The site on this bacterial DUF1569 domain-containing protein posed a mixed chemical problem: a binder had to cover a greasy helix studded with basic residues while also meeting a polar, histidine-rich patch.

Target sequence: MKNLYNEVDKNEILHRLENLKVDAERQWGKMNIVQMLAHLNASIETPLGKNFPKRMFIGRIIGKLMKKKFLNDQPMAKNAPTDKMYVVTNISIDDFDREKQKTKELITLFYTNGKEKCSTHPHSFFGKLSPDEWGILQWKHFDHHLRQFGV

Starting minibinder, 92 residues: NEEEEEEEIERAVRRILRRLLKRLDSSTSKKDQRQIRRRILRLLRRVAKRQSKTPGSPGSHEDFAFAFSEDPFLDEEVWESLLRAIRRALRK

Structure prediction before any mutation:
Amino acid sequence: MKNLYNEVDKNEILHRLENLKVDAERQWGKMNIVQMLAHLNASIETPLGKNFPKRMFIGRIIGKLMKKKFLNDQPMAKNAPTDKMYVVTNISIDDFDREKQKTKELITLFYTNGKEKCSTHPHSFFGKLSPDEWGILQWKHFDHHLRQFGV
Amino acid sequence: NEEEEEEEIERAVRRILRRLLKRLDSSTSKKDQRQIRRRILRLLRRVAKRQSKTPGSPGSHEDFAFAFSEDPFLDEEVWESLLRAIRRALRK
Repeated sequence: MKNLYNEVDKNEILHRLENLKVDAERQWGKMNIVQMLAHLNASIETPLGKNFPKRMFIGRIIGKLMKKKFLNDQPMAKNAPTDKMYVVTNISIDDFDREKQKTKELITLFYTNGKEKCSTHPHSFFGKLSPDEWGILQWKHFDHHLRQFGV
Repeated sequence: NEEEEEEEIERAVRRILRRLLKRLDSSTSKKDQRQIRRRILRLLRRVAKRQSKTPGSPGSHEDFAFAFSEDPFLDEEVWESLLRAIRRALRK
């Protein structure tokens, strides 16, 4: 399984991120590209100890059960309900550049911190994750949303 | 505020799930049991969507709502595991 704590796998994500353009075409979902980067940043900030999301009630019910199904070699499944409220936005180039740079920095920090500095704060949906599970989850999460924008 | 709204949603969901599980436990008809299962799954999907209203937040709808798109809980082994998880969550 690919893992964001692995140098080759991390470098793949960074390379794909570098190719991301502000005008990239969204392939599914409802987020614009800046919202998507902010979403990835908020997610990776949890294992970095920079974000402390509340545990979701639905996660308390099905999170542990779904964790085993999620931690596999298959990509995250696409889910594409189109909502025009999320499609019509003006995208600031400065916001995109700033958020993308933050993403690169957070991925690098995640890798250089290593598993020993991984936070014990639970994932909002899955609950407690080991550092190794965080590495798998984060790689898959970045892969999913990069694919969402064609990279 | 969002914390109060989420707590109200959780209380309502717990109440509905308790009622649905009571009806499921007392049902002897496979047709009724299948209908109740579908209601439980629909409720859980709606809860997941509602708790993930803001794009970009951790645990947003886009991260896990697709886990329900193929109805993996129609498999009997998975369904029984889900029922156990629901009962455990309701004891809190």

All structures and binding effects described here were computed, not measured. Each step mutated the parent, meaning the best binder up to that point.

## Step 1: Positions 59, 64 and 81

Gly59 to Asp, Phe64 to Ile and Ser81 to Thr left predicted binding about the same. Asp59 reached target His123 and Ser124, Ile64 kept the contact with target Phe125, and Thr81 settled against target Leu65. The binder shifted and its Ala48 left target Ile58, possibly offsetting these gains. The parent was retained.

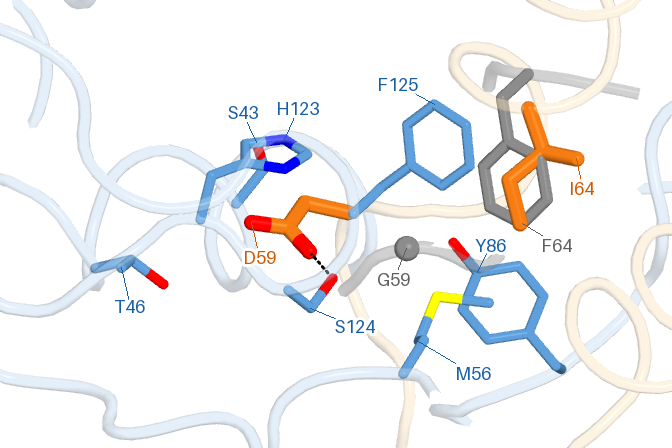
Gly59 to Asp and Phe64 to Ile, with old side chains gray, new ones orange, and target residues including His123, Ser124 and Phe125 blue. Dashes in these pictures mark polar contacts in a single prediction; the text counts only contacts that most of the models share.

## Step 2: Positions 14, 73 and 85

Arg14 to Ile, Phe73 to Ile and Ala85 to Val came out behind in the prediction and were dropped. The original residues had rested on target Phe57, Met66 and Ile61, respectively. The variant could not be placed reliably, so its contacts offered no explanation.

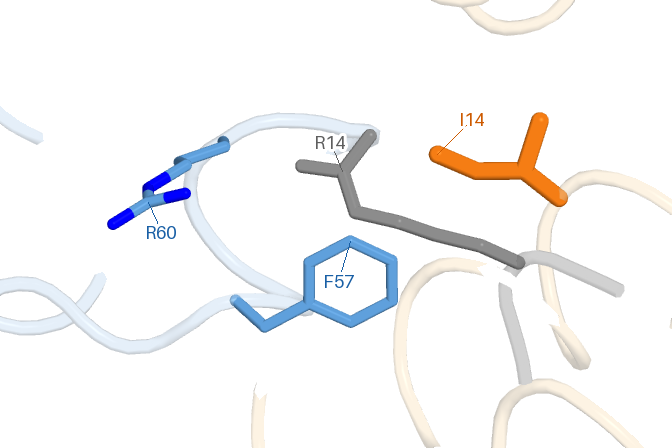
Arg14 to Ile, with target Phe57 and Arg60.

## Step 3: Position 85

Ala85 to Val alone was computed to be unfavorable and was discarded. Again no dependable binding mode emerged. Alanine had sat against target Ile61, perhaps too closely to leave room for a branched side chain, and valine also suits a helix less well.

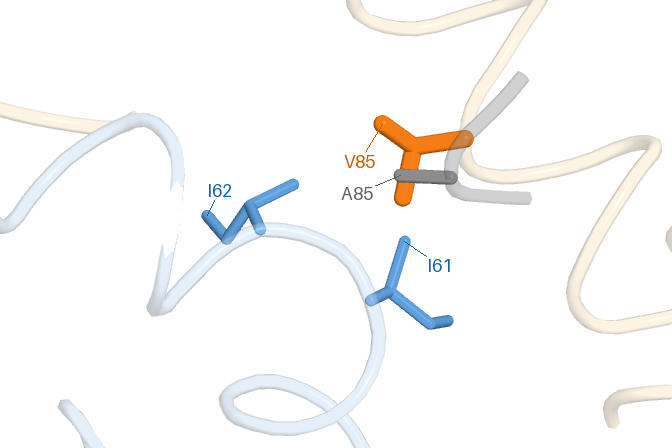
Ala85 to Val, with target Ile61 and Ile62.

## Step 4: Positions 10, 13 and 48

Glu10 to Lys, Val13 to Tyr and Ala48 to Asp were predicted to diminish binding, so the parent stood. Glu10 and Val13 had covered target Phe57, and Ala48 had met target Ile58. The variant's placement was uncertain, but a carboxylate beside that isoleucine, or a lysine facing target Arg60, could have been costly.

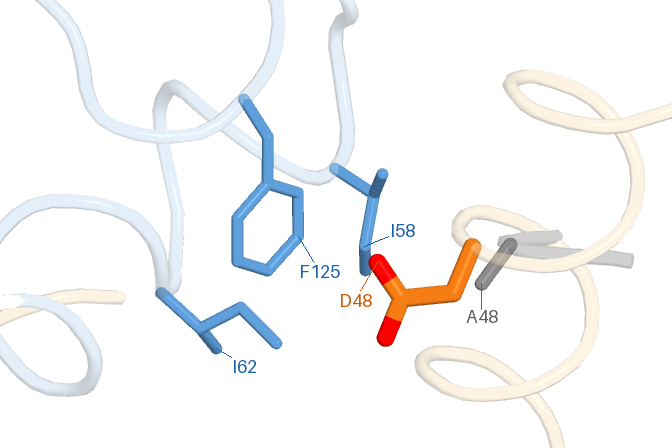
Ala48 to Asp, overlaid on the parent's pose, with target Ile58, Ile62 and Phe125.

## Step 5: Positions 13, 55 and 59

Val13 to Tyr, Pro55 to Ile and Gly59 to Ile were computed to be neutral and were not kept. Tyr13 lost valine's contact with target Phe57, which binder Leu17 now met instead. Ile55 found no lasting partner, while Ile59 lay against target His123.

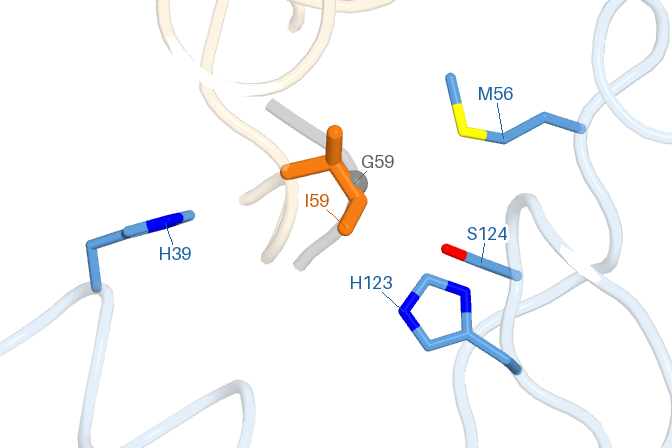
Gly59 to Ile, with target His39, Met56, His123 and Ser124.

## Step 6: Positions 48, 59 and 81

Ala48 to Leu, Gly59 to Asp and Ser81 to Thr came out ahead in the prediction, giving a new parent. Where alanine had reached only target Ile58, leucine spanned Ile58 and Phe125. Asp59 and Thr81 only grazed the target, while binder Glu3 gained a salt bridge to target Lys54. Since Asp59 and Thr81 had also appeared in the neutral first step, fuller hydrophobic packing by Leu48 was a plausible cause, though it was not tested alone.

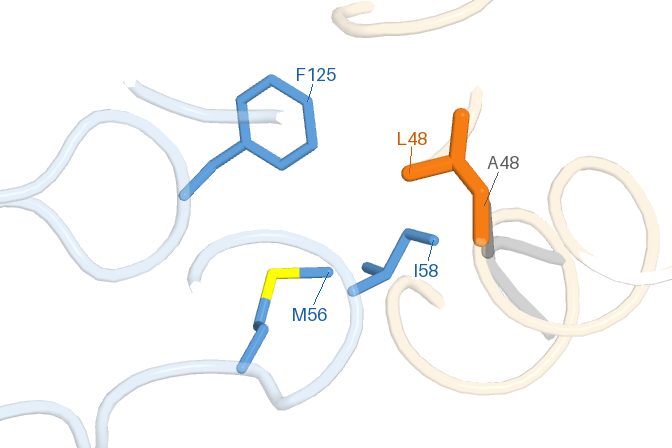
Ala48 to Leu, with target Met56, Ile58 and Phe125.

## Step 7: Position 89

Ala89 to Val was predicted to boost binding and was carried forward. Alanine had touched only target Ile61, whereas valine also reached Phe57 and Arg60, probably burying more nonpolar surface. The same exchange had been unfavorable at binder position 85, suggesting more room near the end of this helix.

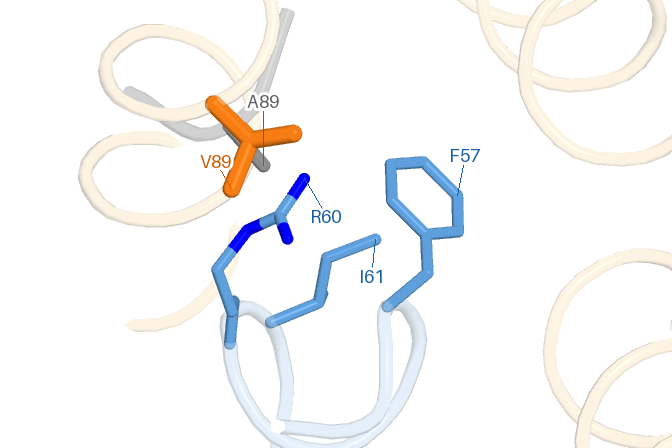
Ala89 to Val, with target Phe57, Arg60 and Ile61.

## Step 8: Position 10

Glu10 to Gln made no appreciable difference to the prediction, and glutamate stayed. Glutamine still lay on target Phe57 but gave up the salt bridge to target Arg60. That charge pair apparently added little, as is common where water competes for both partners.

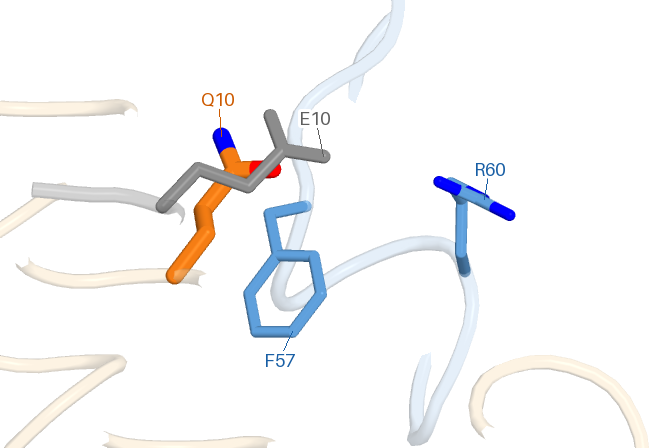
Glu10 to Gln, with target Phe57 and Arg60.

## Step 9: Positions 51, 55 and 56

Gln51 to Glu, Pro55 to Lys and Gly56 to Pro came out level with the parent and were set aside. In a shifted pose, Glu51 kept the hydrogen bond to the target backbone at Ile58 and added one at Phe57. Pro56 met target Tyr86, but position 55 lost its hold on target Met31, so gains and losses may have balanced.

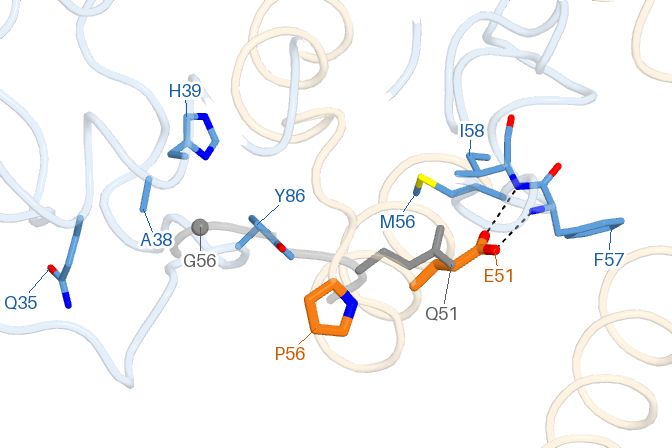
Gln51 to Glu and Gly56 to Pro, with target Met56, Phe57, Ile58 and Tyr86.

## Step 10: Position 62

With Glu62 to Gln, expected binding was essentially unchanged, and the parent remained. Glutamate had only skimmed the target loops around Met31 and Asn79, and glutamine merely brushed Asn79 as the binder moved. The charge seemed to matter little in so loose a contact.

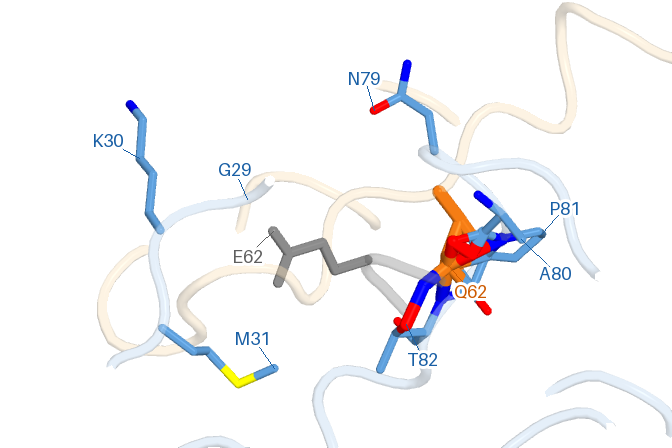
Glu62 to Gln, with target Gly29, Lys30, Met31 and Asn79.

## Step 11: Position 60

Ser60 to Met was computed to be neither favorable nor unfavorable and was not adopted. Serine had lightly touched target His39, while methionine lay against target Phe70 in an altered pose. The new hydrophobic contact brought no net gain, for reasons the contacts did not reveal.

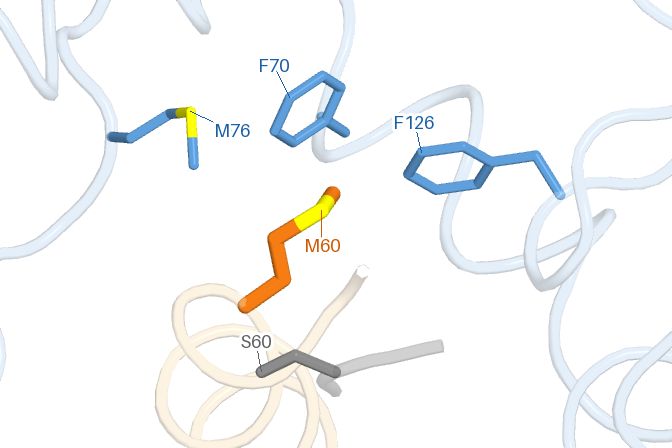
Ser60 to Met, with the parent overlaid on the new pose beside target Phe70, Met76 and Phe126.

## Step 12: Positions 63, 64 and 72

The variant carrying Asp63 to Asn, Phe64 to Ile and Pro72 to Asp was expected to be a stronger binder and became the parent. Asn63 gave up aspartate's hydrogen bonds to target His39, His141 and His145, and rested on Met76 and His144. Ile64 kept target Phe125 and Phe126 while trading His123 for Met66 and Phe70. Asp72 turned a glancing contact with target Lys69 into a salt bridge.

Better nonpolar packing and charge pairing may both have helped, but no mutation was isolated. Ile64 had also been part of a neutral set in step 1, so any benefit from it may have depended on its neighbors.

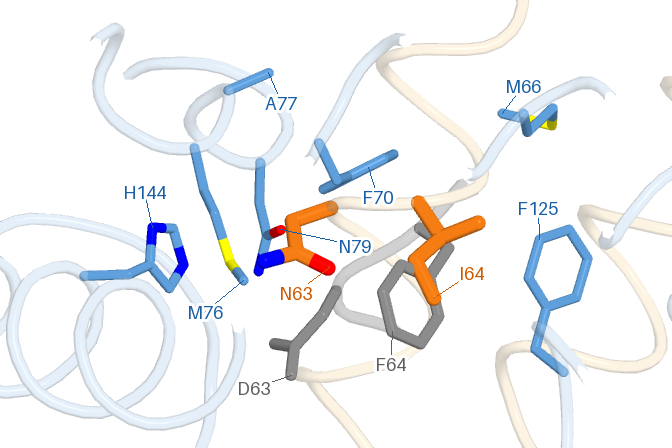
Asp63 to Asn and Phe64 to Ile, with target Met66, Phe70, Met76, Phe125 and His144.

## Step 13: Positions 6, 66 and 89

Glu6 to Asp, Phe66 to Tyr and Val89 to Gly were predicted to diminish binding sharply and were rejected. Position 6 had no stable target contact either way, and Tyr66 drew closer to target Asn79 and Ala80. Gly89 lost valine's packing on target Phe57, Arg60 and Ile61, and binder Leu44 and Ala85 also parted from that isoleucine. Uncovering this patch with a helix-loosening glycine was the likeliest cause, though the other mutations could have contributed.

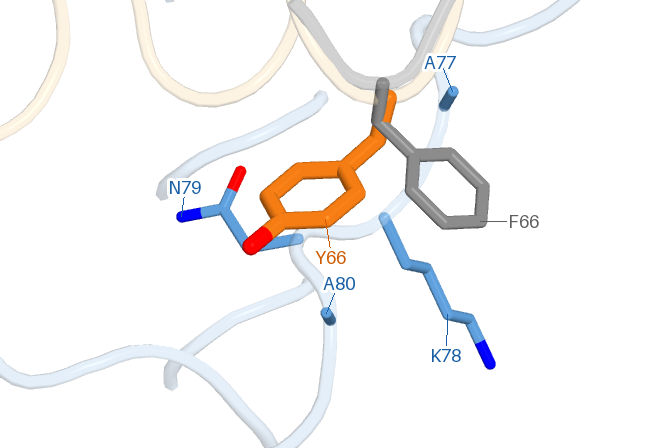
Phe66 to Tyr, with target Lys78, Asn79 and Ala80.

## Step 14: Position 66

Phe66 to Lys tied with the parent in the prediction and was not retained. Lysine replaced a faint loop contact with a hydrogen bond to the backbone of target Lys78, while binder His61 lost its bond to target Ser124. An aromatic ring appeared dispensable here.

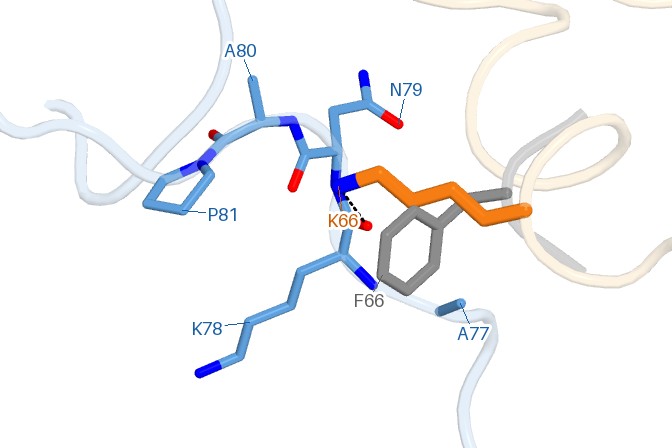
Phe66 to Lys, with the target loop from Ala77 to Pro81.

## Step 15: Positions 47, 59 and 60

Val47 to Tyr, Asp59 to Trp and Ser60 to Gln gave what was expected to be a weaker binder, and the parent was kept. In the parent, Asp59 had hydrogen-bonded to target Gln148 and Ser60 to target His39, but neither replacement held a contact. Tyr47 added target Phe57 to its contact with Ile58, yet the binder moved, losing salt bridges to target Lys54 and Arg60 and a hydrogen bond to the Ile58 backbone. The combined bulk may have prevented the earlier fit.

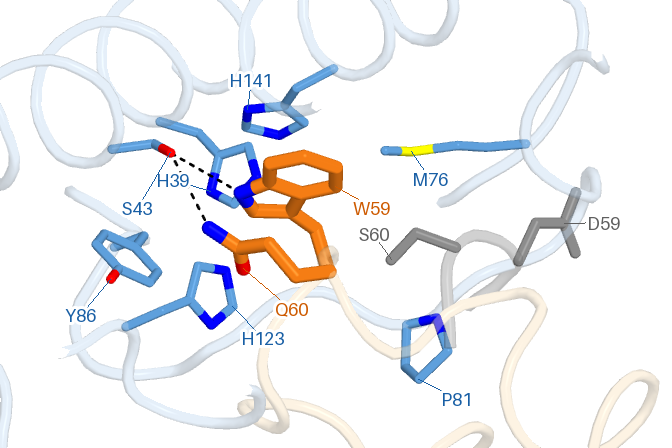
Asp59 to Trp and Ser60 to Gln, with the parent overlaid on the new pose beside target His39, Tyr86, His123 and His141.

## The final design and its interface

The best design came from step 12 and finished far ahead of the start in the prediction. It carried Leu48, Asp59, Asn63, Ile64, Asp72, Thr81 and Val89, and its interface was modelled with confidence.

Final sequence: NEEEEEEEIERAVRRILRRLLKRLDSSTSKKDQRQIRRRILRLLRRVLKRQSKTPGSPDSHENIAFAFSEDDFLDEEVWETLLRAIRRVLRK

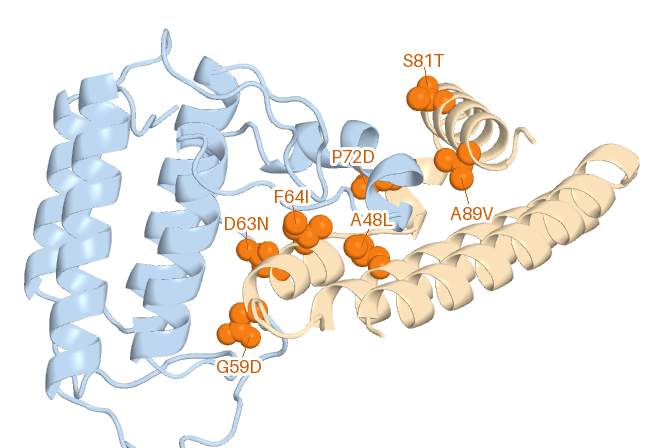
The final complex, with the target pale blue, the binder pale orange and side chains that differ from the start as orange spheres.

The predictions favored close nonpolar coverage of target Phe57, Ile58 and Ile61, supplied by binder Val13, Leu44, Val47, Leu48, Ala85 and Val89. Valine at 89 was the only gain traced to a single mutation, while position 85 did better with the smaller alanine. The favored design also set Ile64 among target Met66, Phe70, Phe125 and Phe126, placed short polar side chains at 59, 60 and 63 near the target histidines, and paired Asp72 with target Lys69.

Binder positions 10 and 62 tolerated loss of charge, and position 66 accepted lysine. The predictions argued against valine at 85 and, less certainly because the mutations came in groups, against glycine at 89, an acid at 48, and simultaneous enlargement of 47, 59 and 60.